Side chains at the interface of a minibinder and a CapF C-terminal domain protein

The surface covered by this binder is built mostly from beta strands, with a few loop residues alongside, and it mixes charged, polar and hydrophobic side chains. It belongs to the capsular polysaccharide assembling protein CapF C-terminal domain-containing protein from Gammaproteobacteria. The binder is a helical minibinder of 90 residues. Every structure and binding outcome described here is a computed prediction, with no measurement behind it.

Target sequence: MSNKELVRIKKFDVVGHDERGLTAEFSLPRKQAEFVFLTRKEKSVSGNTYHEGKNTATNPKVFVLLSGDITFSYRKIGTTEKYSEFIQAPAVIEVSPHVTHKVEALCDFILLECNSIKDIQNDRIREEV

Starting binder sequence: SERMRRLSAEKASIIYRLMKVGKGLRDEGLNELADLVINIMHSETPEAAQAVLQKARAKLAKESGARVEELKRRLEVAAEDFMAVLAAMQ

A model of the two together, with the target as the first chain:
Amino acid sequence: MSNKELVRIKKFDVVGHDERGLTAEFSLPRKQAEFVFLTRKEKSVSGNTYHEGKNTATNPKVFVLLSGDITFSYRKIGTTEKYSEFIQAPAVIEVSPHVTHKVEALCDFILLECNSIKDIQNDRIREEV
Amino acid sequence: SERMRRLSAEKASIIYRLMKVGKGLRDEGLNELADLVINIMHSETPEAAQAVLQKARAKLAKESGARVEELKRRLEVAAEDFMAVLAAMQ
């Protein structure tokens, strides 16, 4: 079950696909120059954090799943309803403020956080989904 | 305690197995069944998980095919293990 007011998932727009591989376009909701690159191993759990939208990089917070399959789980702060979505790369994931979220790896994955480390360190709060 | 750490690790392993079944069901286009598996994973008591599992069984009884039968077998084992670990953690 999903809630698009809390989390929005956008697939890439495929412009080419042949024996060499895939070419696809994606866009971000804003211009930016800094990213955090991360890799995670199968079965790992990452996150259990939310943001308050204190800066442009956290309103919304944006991830780009470059490779792999994940379960993305989330809950609005102050509520009890939990949501989970299976996401296959490639995809853009937008997370609204006041939404705690976690990523569970169904295989090894590669993810970009579309923010500087400083921006997220200044607006990251722990709360279990 | 060491017992609770062991049970928590066991639960995490079982949840991973349930996620793989849910993803498999999604890949087969069985979206309502995939959502029911997600609801099993979100259950906090054996009774809640059992209630959701019964709904999944009813819907799976209407499905056929080798891949779906394999997912059904994996679901039964993982869901039973999940209910057992939840009961042990109470």
């Amino acid at each position: 079950m999903s809630n698009k007011e809390l989390v929005r998932i956008k697939k890439f727009d495929v412009v080419g696909h042949d024996e060499r591989g895939l070419t696809a376009e994606f866009s971000l909701p804003r211009k930016q120059a800094e990213f955090v690159f991360l890799t995670r191993k199968e079965k790992s759990v990452s996150g259990n954090t939310y943001h308050e939208g204190k800066n442009t990089a956290t309103n919304p917070k944006v991830f780009v799943l470059l490779s792999g399959d994940i379960t993305f789980s989330y809950r609005k702060i102050g509520t009890t309803e939990k949501y989970s979505e299976f996401i296959q790369a490639p995809a853009v994931i937008e997370v609204s403020p006041h939404v705690t979220h976690k990523v569970e790896a169904l295989c090894d994955f590669i993810l970009l956080e579309c923010n500087s480390i400083k921006d997220i360190q200044n607006d990251r709060i722990r709360e279990e989904v | 305690s060491e017992r609770m750490r062991r049970l928590s690790a066991e639960k995490a392993s079982i949840i991973y197995r349930l996620m793989k079944v849910g993803k498999g069901l999604r890949d087969e286009g069985l979206n309502e069944l995939a959502d029911l598996v997600i609801n099993i994973m979100h259950s906090e008591t054996p009774e809640a998980a059992q209630a959701v599992l019964q709904k999944a069984r009813a819907k799976l009884a209407k499905e056929s095919g080798a891949r779906v039968e394999e997912l059904k077998r994996r679901l039964e084992v993982a869901a039973e293990d999940f209910m057992a670990v939840l009961a042990a953690m109470q």

On the binder's first helix, Tyr16 meets target Glu42 and Lys43, Met19 meets target Thr71 and Glu104, and Lys20 and Lys23 both reach target Leu106. On its second helix, Ile38 and His42 cover the target stretch from Lys82 to Phe86. Each round mutates the baseline, meaning the best binder so far, and is judged against it.

Round 1 makes Asp35→Gln in the second helix, where the aspartate only grazes target Met1. The result is a large predicted loss. The variant cannot be placed on the target with confidence, and so faint an original contact does not explain why.

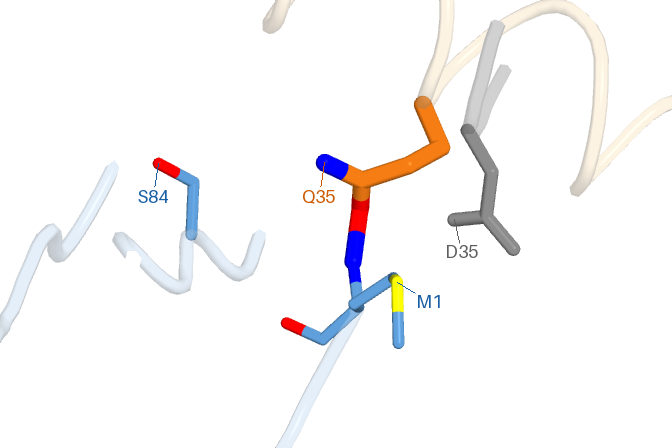
Asp35→Gln, with the old side chain in gray, the new one in orange, and target Met1 and Ser84 in blue. In every panel, a dashed line is a polar contact in that particular model; the description keeps to bonds found in a majority of the models.

Round 2 combines Ala12→Gln and Arg26→Gln in the first helix with Asp35→Gln. Ala12 has no stable partner, while Arg26 brushes target Phe86 and Asp35 brushes target Met1. Together they give a predicted gain, and all three enter the baseline. Gln12 rests on target Val45 and hydrogen-bonds to target Glu104, Gln26 lies against Phe86, and Gln35 contacts Met1 and hydrogen-bonds to its backbone. Glutamine's reach and neutral amide plausibly suit these sites, but no single mutation can take the credit. Since Gln35 alone was unfavorable, its context evidently matters.

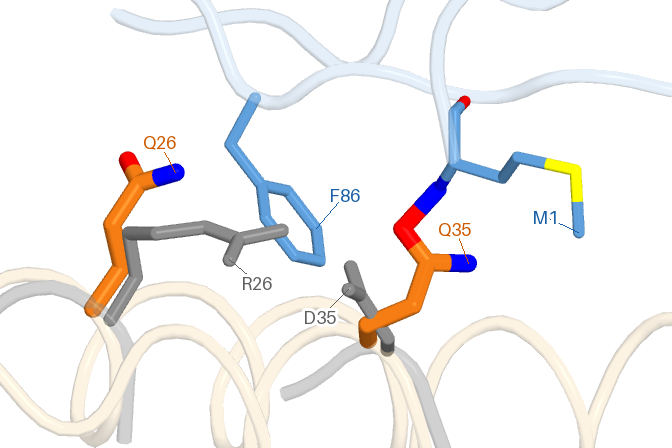
Asp35→Gln and Arg26→Gln with target Met1 and Phe86.

Round 3 tries Tyr16→His. The tyrosine lies against target Glu42 and Lys43 and hydrogen-bonds to the glutamate. A predicted loss follows. Histidine keeps those interactions, touches target Leu106 and adds a hydrogen bond to the backbone of target Ala105, so the contacts do not account for the result. A longer list of partners need not mean a better design.

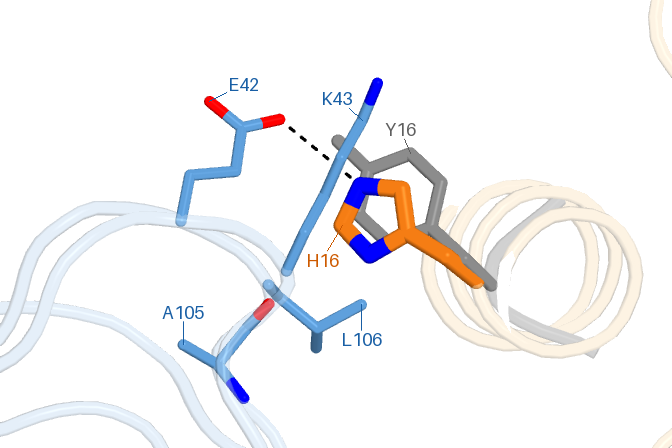
Tyr16→His with target Glu42, Lys43, Ala105 and Leu106.

In round 4, Gln12→Ile replaces the side chain that rests on target Val45 and hydrogen-bonds to target Glu104. The predicted loss is large, and no reliable binding arrangement emerges. Isoleucine might seem a natural neighbor for valine, but it is branched near the backbone and offers the glutamate no polar group, and either feature could be the cause.

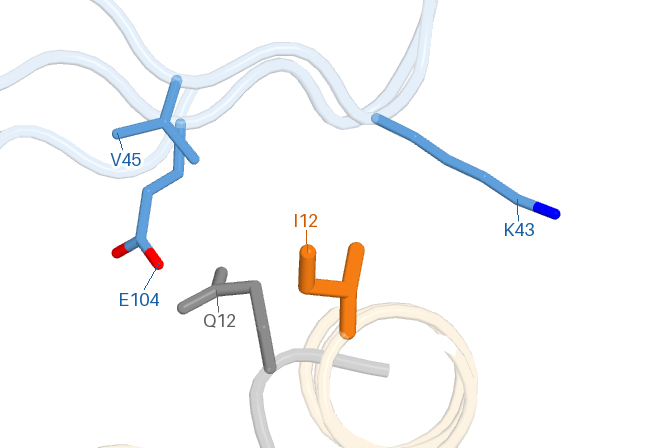
Gln12→Ile with target Lys43, Val45 and Glu104.

Round 5 makes His42→Gln in the second helix, where the ring sits against target Lys82 and Tyr83 and hydrogen-bonds to target Ser84. This brings a predicted loss. Glutamine preserves the Ser84 bond and the Lys82 contact, even bonding to the Lys82 backbone, but it gives up Tyr83. The flat ring probably provides a fit that a flexible amide cannot match.

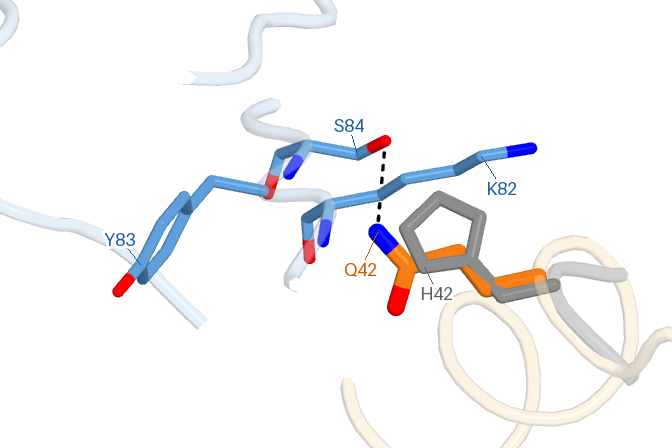
His42→Gln with target Lys82, Tyr83 and Ser84.

Round 6 introduces Ser13→Glu at a first-helix position with no lasting target contact. The outcome is a predicted gain, and Glu13 joins the baseline. The longer, negatively charged side chain forms a salt bridge with target Lys43. The likely benefit is that it adds a charge pair without sacrificing an existing contact.

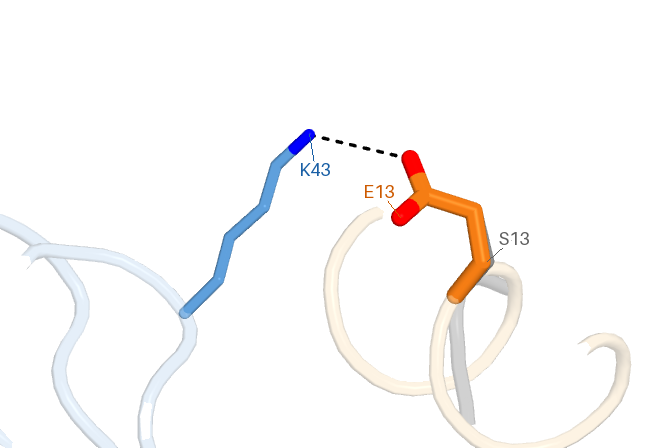
Ser13→Glu with target Lys43.

Round 7 tests Gln26→Phe, where the glutamine lies against target Phe86. A large predicted loss results. The new ring also meets Phe86, but binder Met19 loses its own contact with that residue, and binder His42 parts from target Tyr83. The bulkier side chain may unsettle the fit elsewhere along the interface.

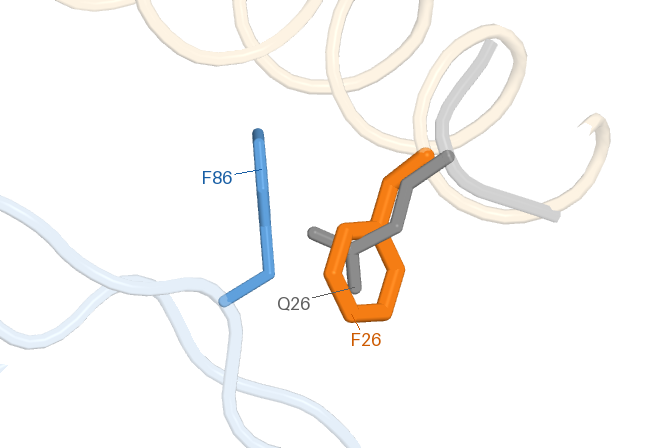
Gln26→Phe with target Phe86.

In round 8, Met19→Gly removes a first-helix side chain that contacts target Thr71, Phe86, Glu104 and Leu106. It yields a large predicted gain and is carried forward. Glycine only skims Thr71, Phe86 and Leu106, yet binder Glu13 now settles against target Lys43 and binder Tyr16 reaches Leu106. Glycine usually costs a helix some stability, so a reasonable inference is that methionine acted as a spacer, and its removal lets the neighbors sit more snugly.

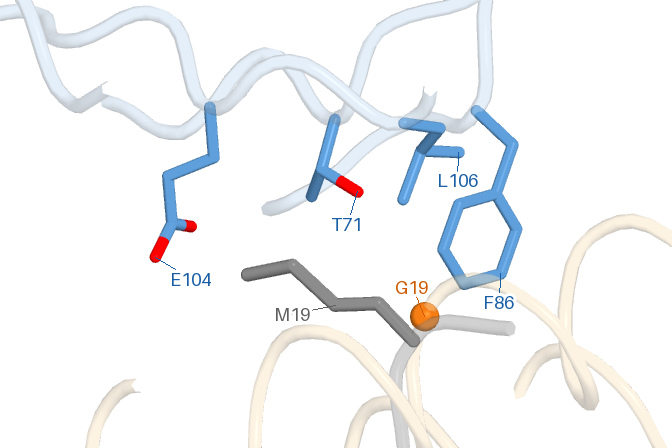
Met19→Gly with target Thr71, Phe86, Glu104 and Leu106.

Round 9 combines Ile15→Lys in the first helix with Ala34→Gly and Gln35→Tyr in the second. Ile15 and Ala34 lightly touch target Glu104 and Phe86 respectively, and Gln35 hydrogen-bonds to the backbone of target Met1. The set produces a large predicted loss. Lys15 forms a salt bridge with Glu104 but comes close to the like charge of target Lys102. Gly34 still grazes Phe86, Tyr35 touches Met1 without the hydrogen bond, and binder Gln26 loses a bond that it makes to the Phe86 backbone in the baseline. Repulsion, lost bonds and a more flexible helix could each contribute.

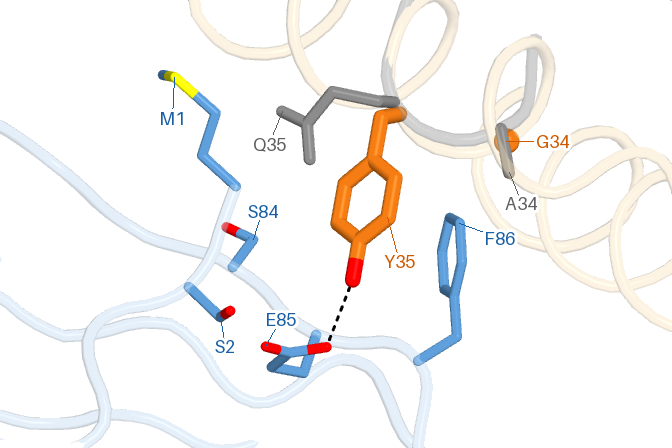
Gln35→Tyr and Ala34→Gly with target Met1, Ser2, Ser84, Glu85 and Phe86.

Round 10 makes Lys23→Trp. This first-helix lysine runs past target Asp69, Phe86, Gln88 and Leu106, hydrogen-bonding to Gln88. The outcome is a large predicted loss. Tryptophan touches the same residues but lacks the bond, and it removes a positive charge beside Asp69. The site appears to prefer a slender chain with a charged tip.

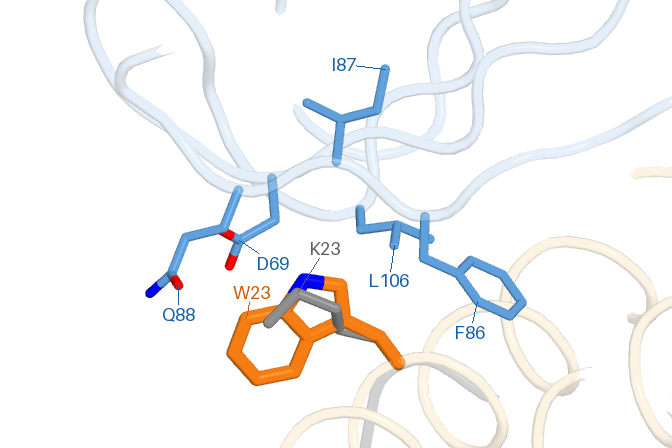
Lys23→Trp with target Asp69, Phe86, Gln88 and Leu106.

Round 11 applies Gln26→Phe to the baseline that now carries Gly19, in which the glutamine both touches target Phe86 and hydrogen-bonds to its backbone. There is a predicted loss, milder than in round 7. Phenylalanine keeps the contact, but its side chain cannot make the bond. In both backgrounds, pairing aromatic rings seems a poor exchange for the slimmer, polar glutamine.

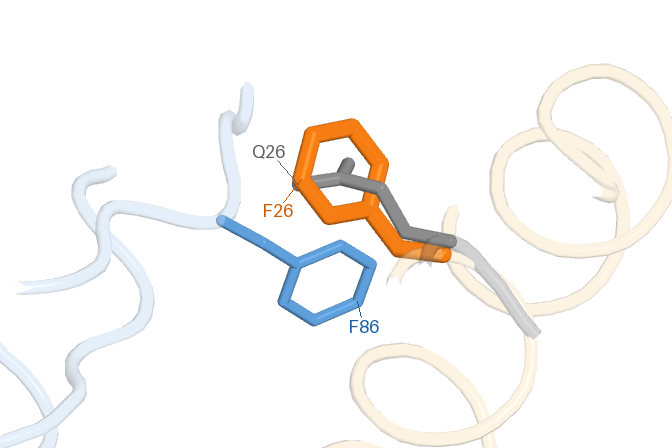
Gln26→Phe beside target Phe86.

Round 12 brings together Tyr16→Arg, Gln35→Asn and Ala61→Ser. Tyr16 contacts target Glu42, Lys43 and Leu106, Gln35 bonds to target Met1, and Ala61, in the third helix, has no regular target partner. The combination gives a large predicted loss and leaves the binder's position uncertain. Arginine could be repelled by Lys43, and asparagine could fall short of Met1, but the effects cannot be separated.

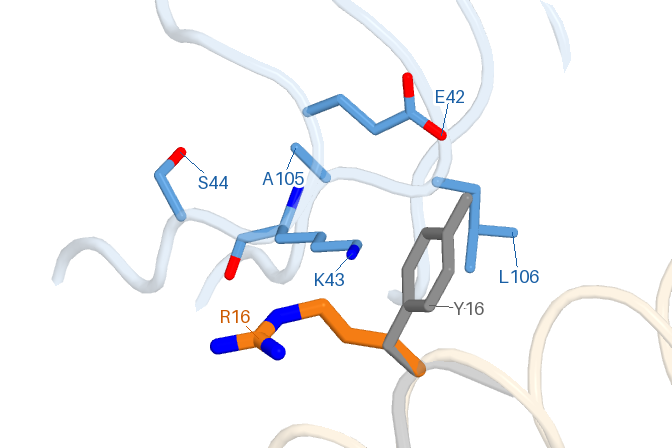
Tyr16→Arg, with the variant superimposed on the baseline's pose, near target Glu42, Lys43 and Leu106.

Round 13 makes Gly19→Ala, Lys23→Trp and Gln35→Asn. The glycine skims target Thr71, Phe86 and Leu106, the lysine hydrogen-bonds to target Gln88, and the glutamine bonds to target Met1. The predicted loss is large, with no dependable model of the complex. Trp23 was already unfavorable alone, so this round cannot tell us whether position 19 has room for alanine.

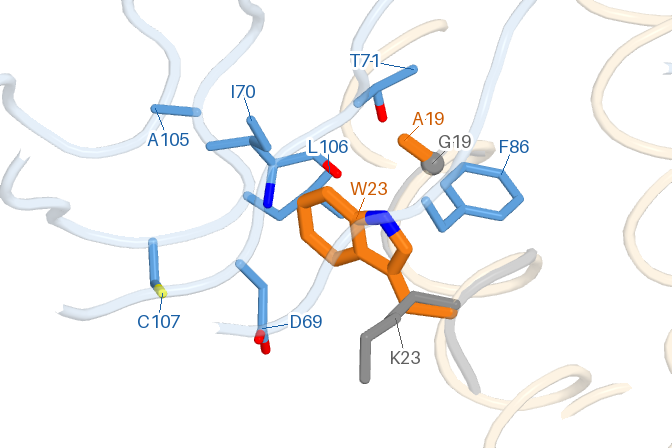
Lys23→Trp and Gly19→Ala, with the variant superimposed on the baseline's pose, near target Asp69, Thr71, Phe86 and Leu106.

In round 14, Tyr16→Lys replaces the ring that spans target Glu42, Lys43 and Leu106. This causes a large predicted loss. Lysine forms a salt bridge with Glu42, but the binder shifts. Binder Ser8 now hydrogen-bonds to Lys43 and binder Gln12 meets Glu42 and Lys43, while binder Glu13 loses its pairing with Lys43 and binder Lys20 its bond to the Leu106 backbone. The new charge pair apparently comes at the expense of the wider arrangement.

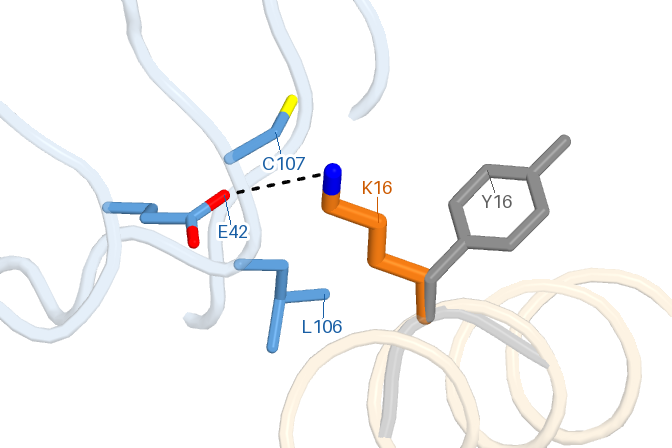
Tyr16→Lys, with the old binder superimposed on the new pose, near target Glu42, Leu106 and Cys107.

Round 15 tries the opposite charge, Tyr16→Glu, in place of the same ring and its hydrogen bond to target Glu42. A large predicted loss follows, and the binder finds no convincing placement. Repulsion from Glu42 may play a part, but the broader pattern suggests that this position needs tyrosine's large, neutral ring and polar tip.

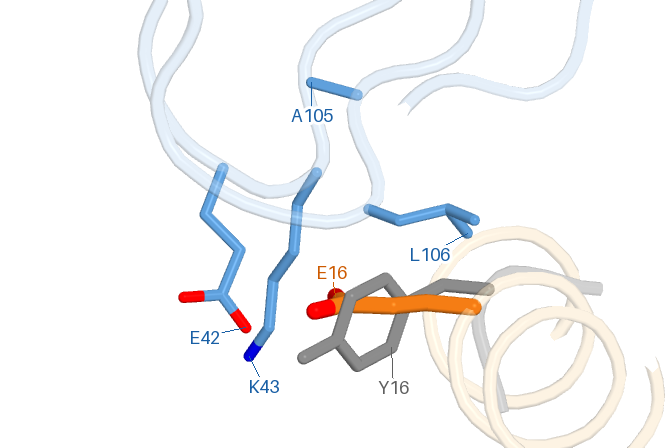
Tyr16→Glu with target Glu42, Lys43, Ala105 and Leu106.

Round 16 makes Met41→Gly in the second helix, where methionine has only glancing contact with target Thr71 and Phe86. It leads to a large predicted loss. Gly41 has no consistent partner, binder Lys23 and Gln26 lose their hydrogen bonds to target Gln88 and Phe86, and binder His42 leaves target Lys82. Met41 may support the helices that present these residues, which would explain why the same substitution fares so differently at position 19.

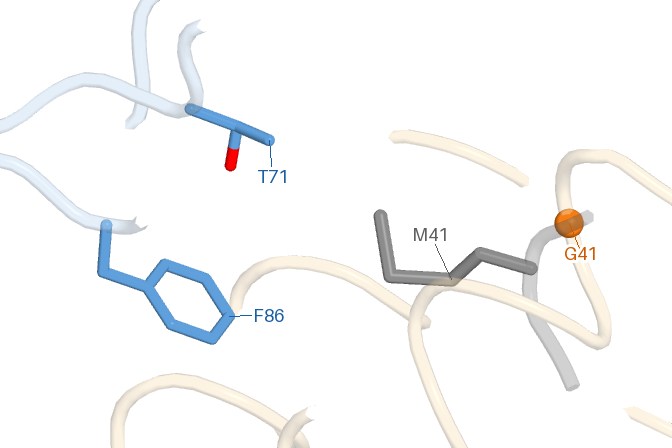
Met41→Gly with target Thr71 and Phe86.

The best design overall is the baseline set in round 8. It carries Ala12→Gln, Ser13→Glu, Met19→Gly, Arg26→Gln and Asp35→Gln, has a confidently modelled interface, and represents a large predicted gain over the start.

Final binder sequence: SERMRRLSAEKQEIIYRLGKVGKGLQDEGLNELAQLVINIMHSETPEAAQAVLQKARAKLAKESGARVEELKRRLEVAAEDFMAVLAAMQ

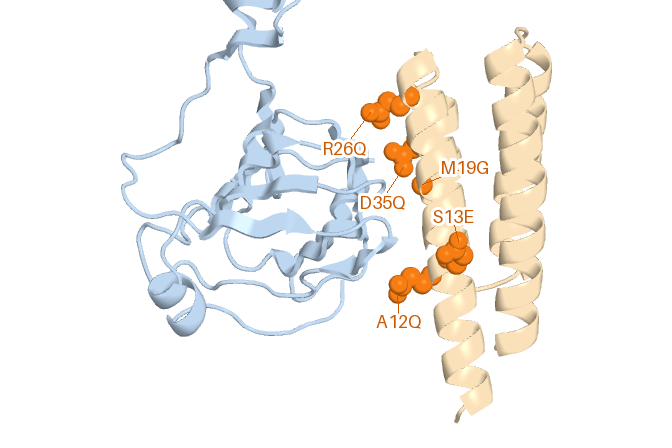
The whole final complex, with the target in pale blue, the binder in pale orange, and side chains that differ from the start as orange spheres.

On the binder's first helix, the predictions favor glutamine at 12 against target Val45, an acidic residue at 13 to pair with target Lys43, and tyrosine at 16 across target Glu42, Lys43 and Leu106. They favor glycine over methionine at 19, and slender hydrogen-bonding side chains further along, with lysine at 23 for target Gln88 and glutamine at 26 for the backbone of target Phe86. On the second helix, the favored design has glutamine at 35 reaching the backbone of target Met1, methionine at 41, and a histidine ring at 42 against target Lys82, Tyr83 and Ser84. Binder Lys20 and Ile38 also carry the interface, against target Leu106 and Phe86 respectively, though neither is varied here.

The predictions argue against charge or a smaller ring at binder position 16, isoleucine at 12, glycine at 41 and glutamine at 42. They also disfavor bulky aromatics at 23 and 26, where the target's hydrophobic Phe86 appears best served by long side chains that lie against it and end in a hydrogen bond.